Scientist: The target is a DUF4268 domain-containing protein from an unclassified Streptomyces: MGIFGSPGGFQIVVLEYMPLRRFGLFQILLNGWPMGDGSTTAFYPHYCDLQDLARLAESGEPHERHQLSLGDTFDHMQVDAEMTDRAILFSFRSHDENSQWREAQVDKREFLTVWSQAAACIETILAQANES

The starting design is a 64-residue minibinder: MTEEEVLKIREARREVKKHVQRQKDRAVARARASGLMSPEDLRELERAWDRVFRRLDRQFDALL

Computed backbone of the complex, before any changes:
């Protein structure tokens, strides 16, 4: 398990607490805001979703968009990502009340480094779960 | 559920909450130090983290 990225900035959290079931806490932290509500989740769908985002960060054109499914699963949060020249512009909002849209920019190089570390962690968790 | 599995879940609960608390503390400290957050924004940030803790407690309670 691990926490990757800069404290109070952009981070990805992968905390396994049910290794036999490939489940745990997966969070994206944008400027210290937690995406999602801390619900136990399967890691594989998020792994696939973030791999798609990583492909866009590597080779996507400016203004290409990706909607993360993290917020749609448990807490009705919306998280949209849009490519710029050098960064990913995240826009996010909770559906809980009249919550406001907020933004965070993450440098593409930083995103790819942090995701690479988190992805390797998830791959290890999934491989170990399959051996059980 | 085996006794070993129960112990692993309880240990995971302590470790997860410790890590999440550290992330909350750092996020709130950075937000306050920035000077860019209104009092209302800071309260919303803290409520977002409090929701995470309540959900974690519910999830772990349900596992046991």
């Amino acid at each position: 398990m691990g926490i990757f990225g800069s404290p109070g900035g952009f981070q990805i959290v992968v905390l396994e607490y049910m290794p036999l079931r490939r489940f745990g806490l997966f969070q994206i932290l944008l400027n210290g805001w937690p995406m999602g509500d801390g619900s136990t989740t399967a890691f594989y769908p998020h792994y696939c979703d973030l791999q798609d985002l990583a492909r866009l960060a590597e080779s996507g054109e400016p203004h290409e968009r990706h909607q993360l499914s993290l917020g749609d699963t448990f807490d009705h949060m919306q998280v949209d990502a849009e490519m710029t020249d050098r960064a990913i512009l995240f826009s996010f909002r909770s559906h809980d009340e009249n919550s406001q849209w907020r933004e965070a920019q993450v440098d593409k190089r930083e995103f790819l480094t942090v995701w690479s570390q988190a992805a390797a962690c998830i791959e290890t968790i999934l491989a170990q779960a399959n051996e059980s | 559920m085996t006794e070993e599995e129960v112990l692993k879940i309880r240990e995971a609960r302590r470790e997860v909450k410790k890590h999440v608390q550290r992330q909350k503390d750092r996020a709130v400290a950075r937000a306050r130090a920035s000077g860019l957050m209104s009092p209302e924004d800071l309260r919303e940030l803290e409520r977002a983290w409090d929701r995470v803790f309540r959900r974690l407690d519910r999830q772990f309670d349900a596992l046991l």

How does it sit?

Colleague: It lays two helices against the target. The first runs past target residues Tyr17, Leu15, Ile3 and Pro7. The second covers the target's Trp33 and Pro34 and forms salt bridges with its Arg102, Asp96 and Asp37. Every structure and outcome here is a model's prediction, untested by experiment.

Scientist: In the second helix, binder Ala48 rests on target Pro34. Does binding survive A48S intact?

Colleague: Yes, it is predicted to stay about the same. Serine still rests on Pro34, so the spot seems to tolerate a small hydroxyl. With no clear gain, the starting design remains the parent, the best so far on which each edit is made.

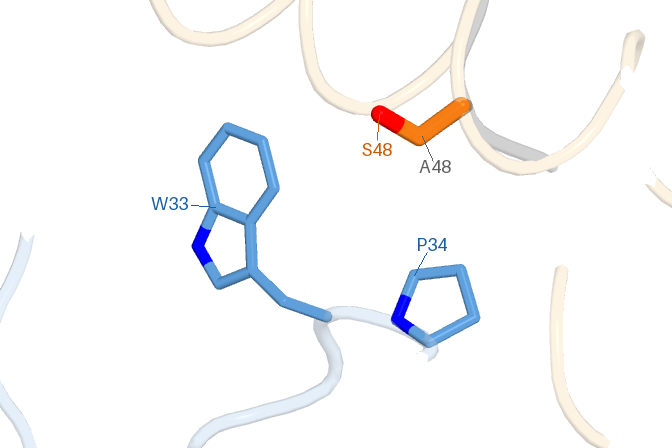
A48S beside target Trp33 and Pro34, with the old side chain gray, the new one orange and target residues blue. Only one of the repeated predictions is pictured each time, with dashes for its possible hydrogen bonds; only those that persist from model to model count as bonds in the text.

Scientist: One turn along, binder Val52 lies against target Pro34 and Asp37. How do you rate V52H?

Colleague: Harmful, most likely. The design has no reliable pose, so its contacts can't be read. A larger, polar ring may not fit where the compact valine does. The parent stays.

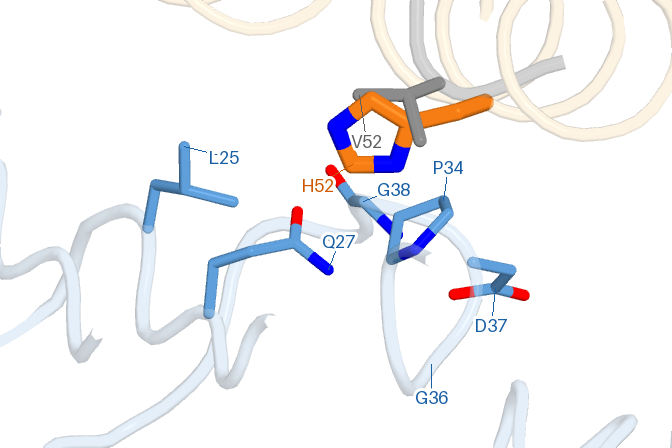
V52H with nearby target residues, including Pro34 and Asp37.

Scientist: Binder Trp49 covers target Leu29 and Pro34 and hydrogen-bonds to the backbone of Gly32. Is W49H a better binder, worse, or equivalent?

Colleague: Better, by prediction. Histidine gives up Leu29 but keeps the Pro34 contact and the backbone bond, while binder Ala48 gains contact with target Trp33. A smaller ring that still donates a hydrogen bond may let the helix settle more comfortably. This becomes the parent.

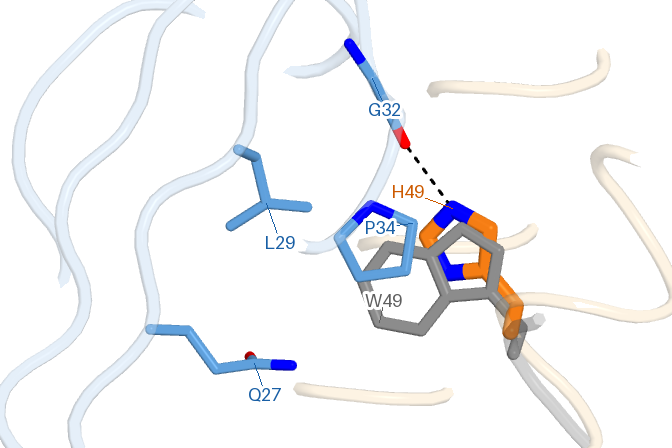
W49H with target Gln27, Leu29, Gly32 and Pro34.

Scientist: In the first helix, binder Ala27 touches target Gly32. Does binding hold up under A27H?

Colleague: No, it is expected to weaken. Yet histidine reaches target Pro7, Gly8 and Leu29 as well as Gly32, and hydrogen-bonds to Gln11 and the Gly8 backbone. Binder His19 loses target Leu15, but the contacts don't really explain the decline. Ala27 stays.

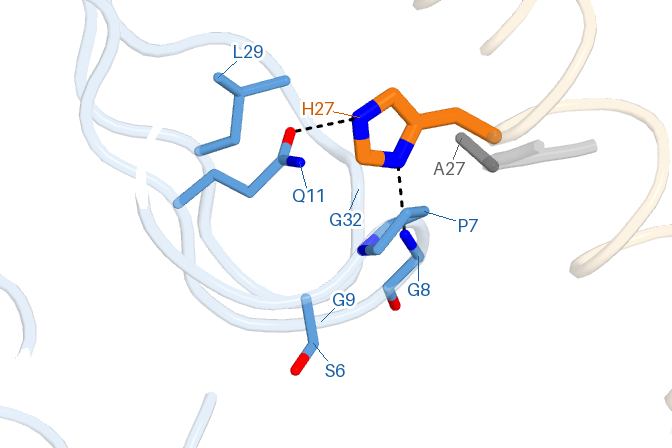
A27H with target residues including Pro7, Gly8, Gln11, Leu29 and Gly32.

Scientist: Near the binder's C-terminus, Leu63 leans on target Met18. What is your rating of L63Y?

Colleague: Neutral, most likely. Tyrosine leans on the same methionine, while binder Gln23 loses its hydrogen bond to target Gln11. The helix end probably has room for a ring without profiting from it. The parent is unchanged.

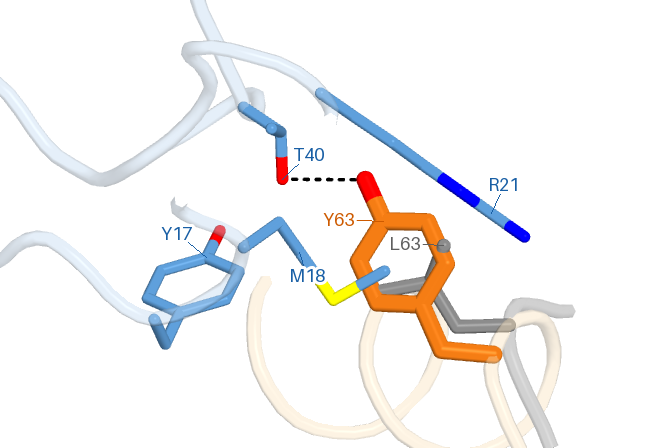
L63Y with target Tyr17, Met18, Arg21 and Thr40.

Scientist: Binder Glu44 lies on target Trp33 and forms a salt bridge with Arg102. Evaluate E44W: better, worse, or equivalent?

Colleague: A far worse binder in the predictions, with no dependable pose. Tryptophan can't form that salt bridge and adds considerable bulk, and either could be responsible. Glu44 stays.

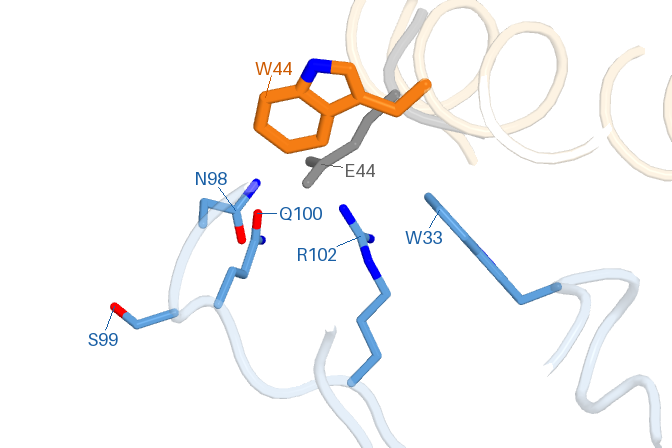
E44W with target residues including Trp33 and Arg102.

Scientist: Binder Glu15, in the first helix, has no consistent contact with the target. Does binding survive E15R?

Colleague: Yes, and it is predicted to improve greatly. Arginine forms a salt bridge with target Glu16, plausibly turning repulsion between two acids into attraction. Binder Ala12 and Val16 now also touch Glu16, and binder Glu5 pairs with target Arg21, so this whole end of the helix engages. This is the new parent.

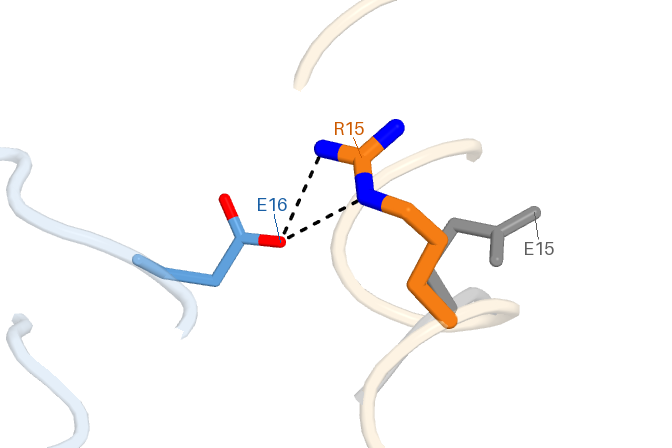
E15R with target Glu16.

Scientist: In the second helix, binder Leu56 nestles against target Phe23, Leu25, Gly38 and Ser39. How would you rate L56I?

Colleague: Probably harmful. Isoleucine only grazes target Leu25 and Asp37. It is just as hydrophobic, but branches nearer the backbone, which seems to be the wrong shape for reaching into this patch. Leu56 is kept.

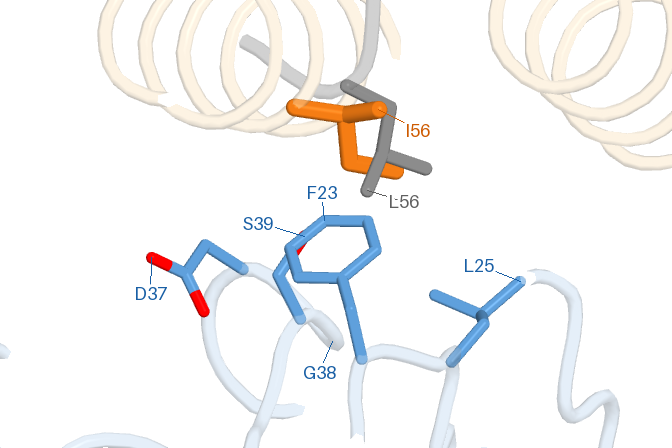
L56I with target Phe23, Leu25, Asp37, Gly38 and Ser39.

Scientist: Binder Asp41 makes a salt bridge with target Arg102. Does D41F come out better, worse, or equivalent?

Colleague: Worse, as modelled. Phenylalanine lies against target Trp33 and Arg102, but that apparently doesn't make up for the charge pair. The distant salt bridges from binder Glu5 and Arg15 also disappear. The parent stands.

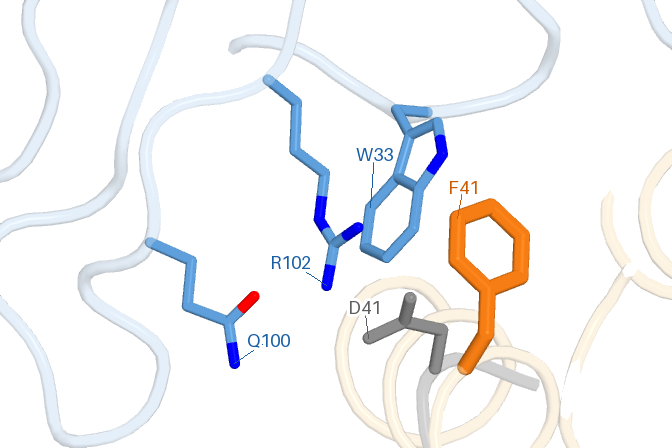
D41F with target Trp33, Gln100 and Arg102.

Scientist: Binder Arg15 pairs with target Glu16. Does binding come through R15N intact?

Colleague: No, the prediction is weaker binding. Asparagine finds no lasting partner, probably being too short as well as uncharged. The neighboring contacts with target Glu16 and the salt bridge to target Arg21 go too. Arg15 stays.

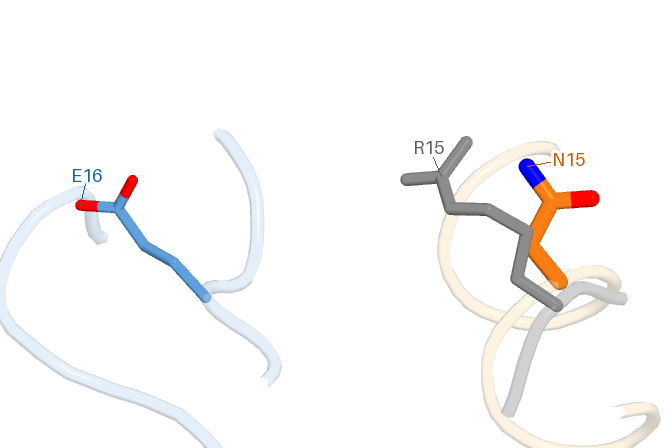
R15N with target Glu16.

Scientist: In the current parent, binder Phe60 sits against target Phe23. Rate F60L for me.

Colleague: Very harmful, most likely. Leucine touches target Tyr17 instead, and the first helix loses its salt bridges to target Glu16 and Arg21. Contact between the two aromatic rings may help hold this end of the binder in place. Phe60 is kept.

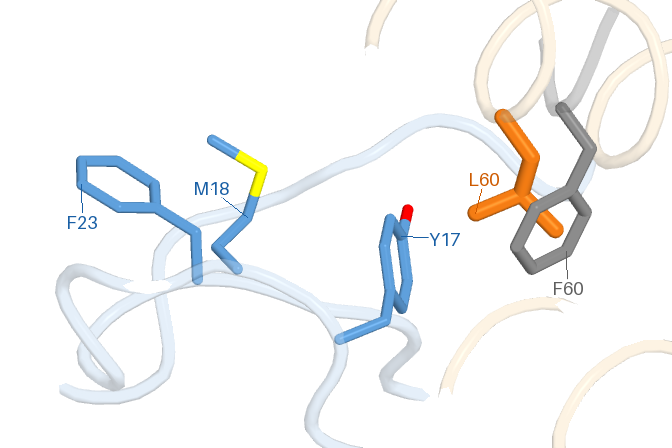
F60L with target Tyr17, Met18 and Phe23.

Scientist: Binder Leu45 rests on target Trp33. Is L45K better, worse, or equivalent?

Colleague: Predicted to be far worse. Lysine still touches Trp33 and adds target Gly32 and a hydrogen bond to the Asn31 backbone, but the Glu5 and Arg15 salt bridges are lost. A flexible, charged chain probably covers the indole ring less well than leucine. The parent stays.

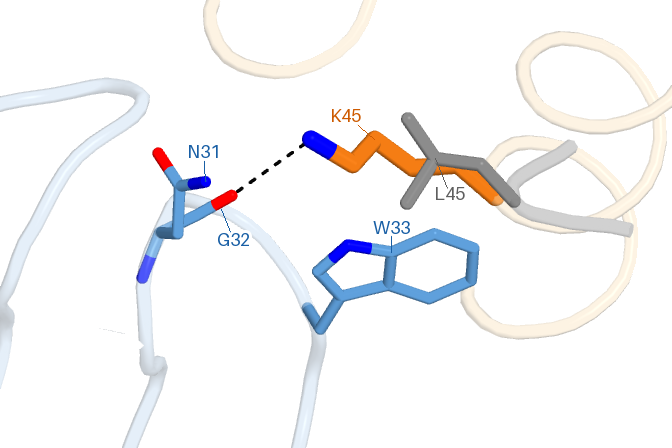
L45K with target Asn31, Gly32 and Trp33.

Scientist: Take the same Leu45 on target Trp33. Does binding survive L45V?

Colleague: No, it is expected to weaken sharply. The binder adopts a different pose, with valine against target Tyr17. Valine is shorter and less at home in a helix. Taken with lysine, this suggests the site needs both leucine's reach and its hydrophobicity, so Leu45 remains.

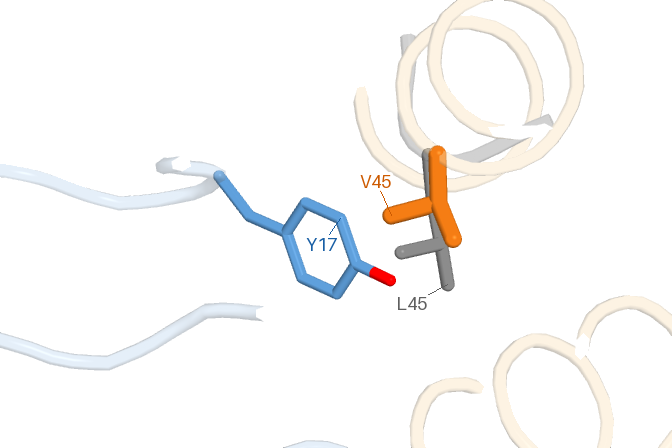
L45V with target Tyr17, the old binder laid onto the new pose.

Scientist: Back to binder Arg15 and its salt bridge with target Glu16. How do you rate R15K?

Colleague: Strongly harmful, in all likelihood. Lysine keeps the charge but touches target Met1 instead of pairing with Glu16, and binder Glu5 loses target Arg21. Arginine's longer reach and forked, hydrogen-bonding tip seem to matter. The contacts don't explain why lysine falls further than asparagine. Arg15 stays.

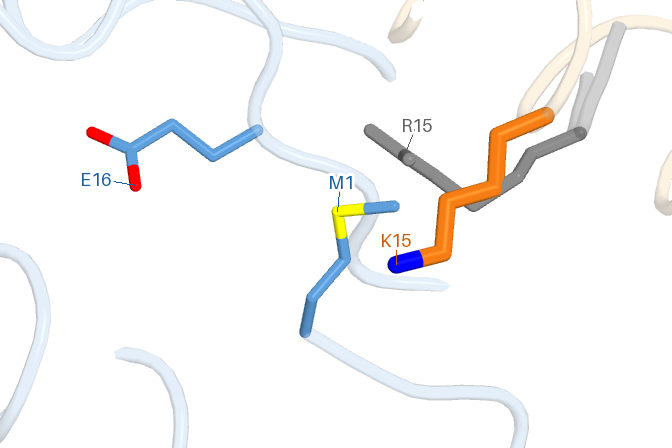
R15K with target Met1 and Glu16.

Scientist: In the second helix, binder Arg55 lies along target Asp37 and Gly38, forming a salt bridge with the aspartate. Evaluate R55P.

Colleague: A much worse binder, by prediction. Proline touches both residues and target Ser39, but that salt bridge is gone, as are those from binder Glu5 and Arg15. Proline also lacks the backbone NH a helix relies on, so distortion may compound the lost charge. The parent stands.

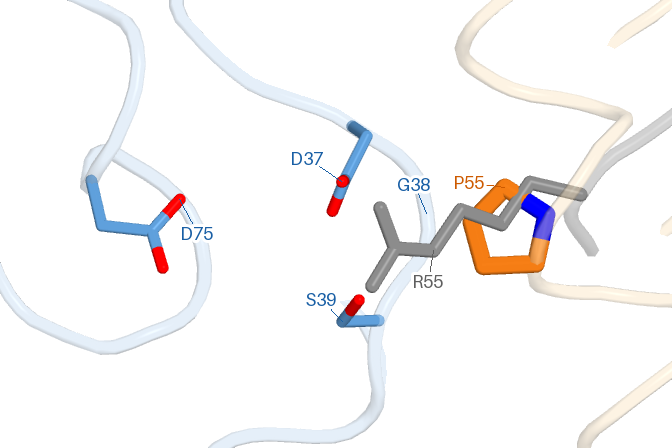
R55P with target Asp37, Gly38, Ser39 and Asp75.

Scientist: In the first helix, binder Gln23 hydrogen-bonds to target Gln11. Does binding survive Q23L intact?

Colleague: Yes, and it is predicted to improve. Leucine gives up that bond and settles against target Val13 and Leu29, while binder His19 loses its contacts with target Val13 and Gln27. Covering these hydrophobic strand residues appears to be worth more than the polar contacts. This becomes the parent.

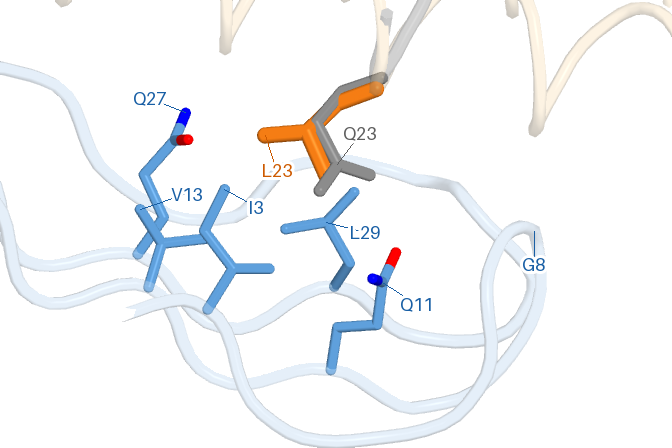
Q23L with target residues including Gln11, Val13 and Leu29.

Scientist: Which design is best overall?

Colleague: The one combining W49H, E15R and Q23L. It is predicted to bind far better than the start, and its modelled interface is confident. Its sequence is: MTEEEVLKIREARRRVKKHVQRLKDRAVARARASGLMSPEDLRELERAHDRVFRRLDRQFDALL

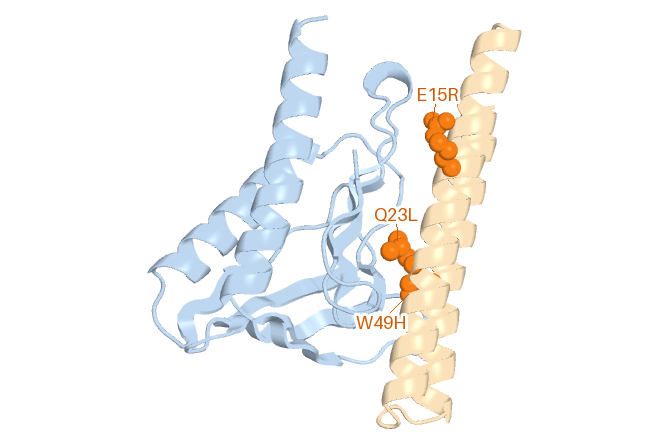
The whole final complex, with the target pale blue, the binder pale orange and side chains that differ from the start as orange spheres.

Scientist: So what does this target want from a binder?

Colleague: The predictions favor well-fitted hydrophobic contacts flanked by charge pairs. On the binder, that means Leu23 against target Val13 and Leu29, Leu45 on target Trp33, and Leu56 and Phe60 around target Phe23. Beside target Pro34, they favor a compact Val52 and a His49 that bonds to the Gly32 backbone.

For charge, they favor arginine specifically at binder position 15, facing target Glu16, with binder Glu5 pairing with target Arg21. They also favor binder Arg55 against target Asp37, and acids at binder positions 41 and 44, near target Arg102 and Trp33. Positions 48 and 63 tolerate serine and tyrosine respectively, without gain.

They disfavor histidine at 27 or 52, aromatics in place of those acids, lysine at 45 and proline at 55. Even conservative swaps, such as lysine at 15, valine at 45, isoleucine at 56 or leucine at 60, are predicted to cost binding, so matching a side chain's charge or hydrophobicity is not enough without the shape.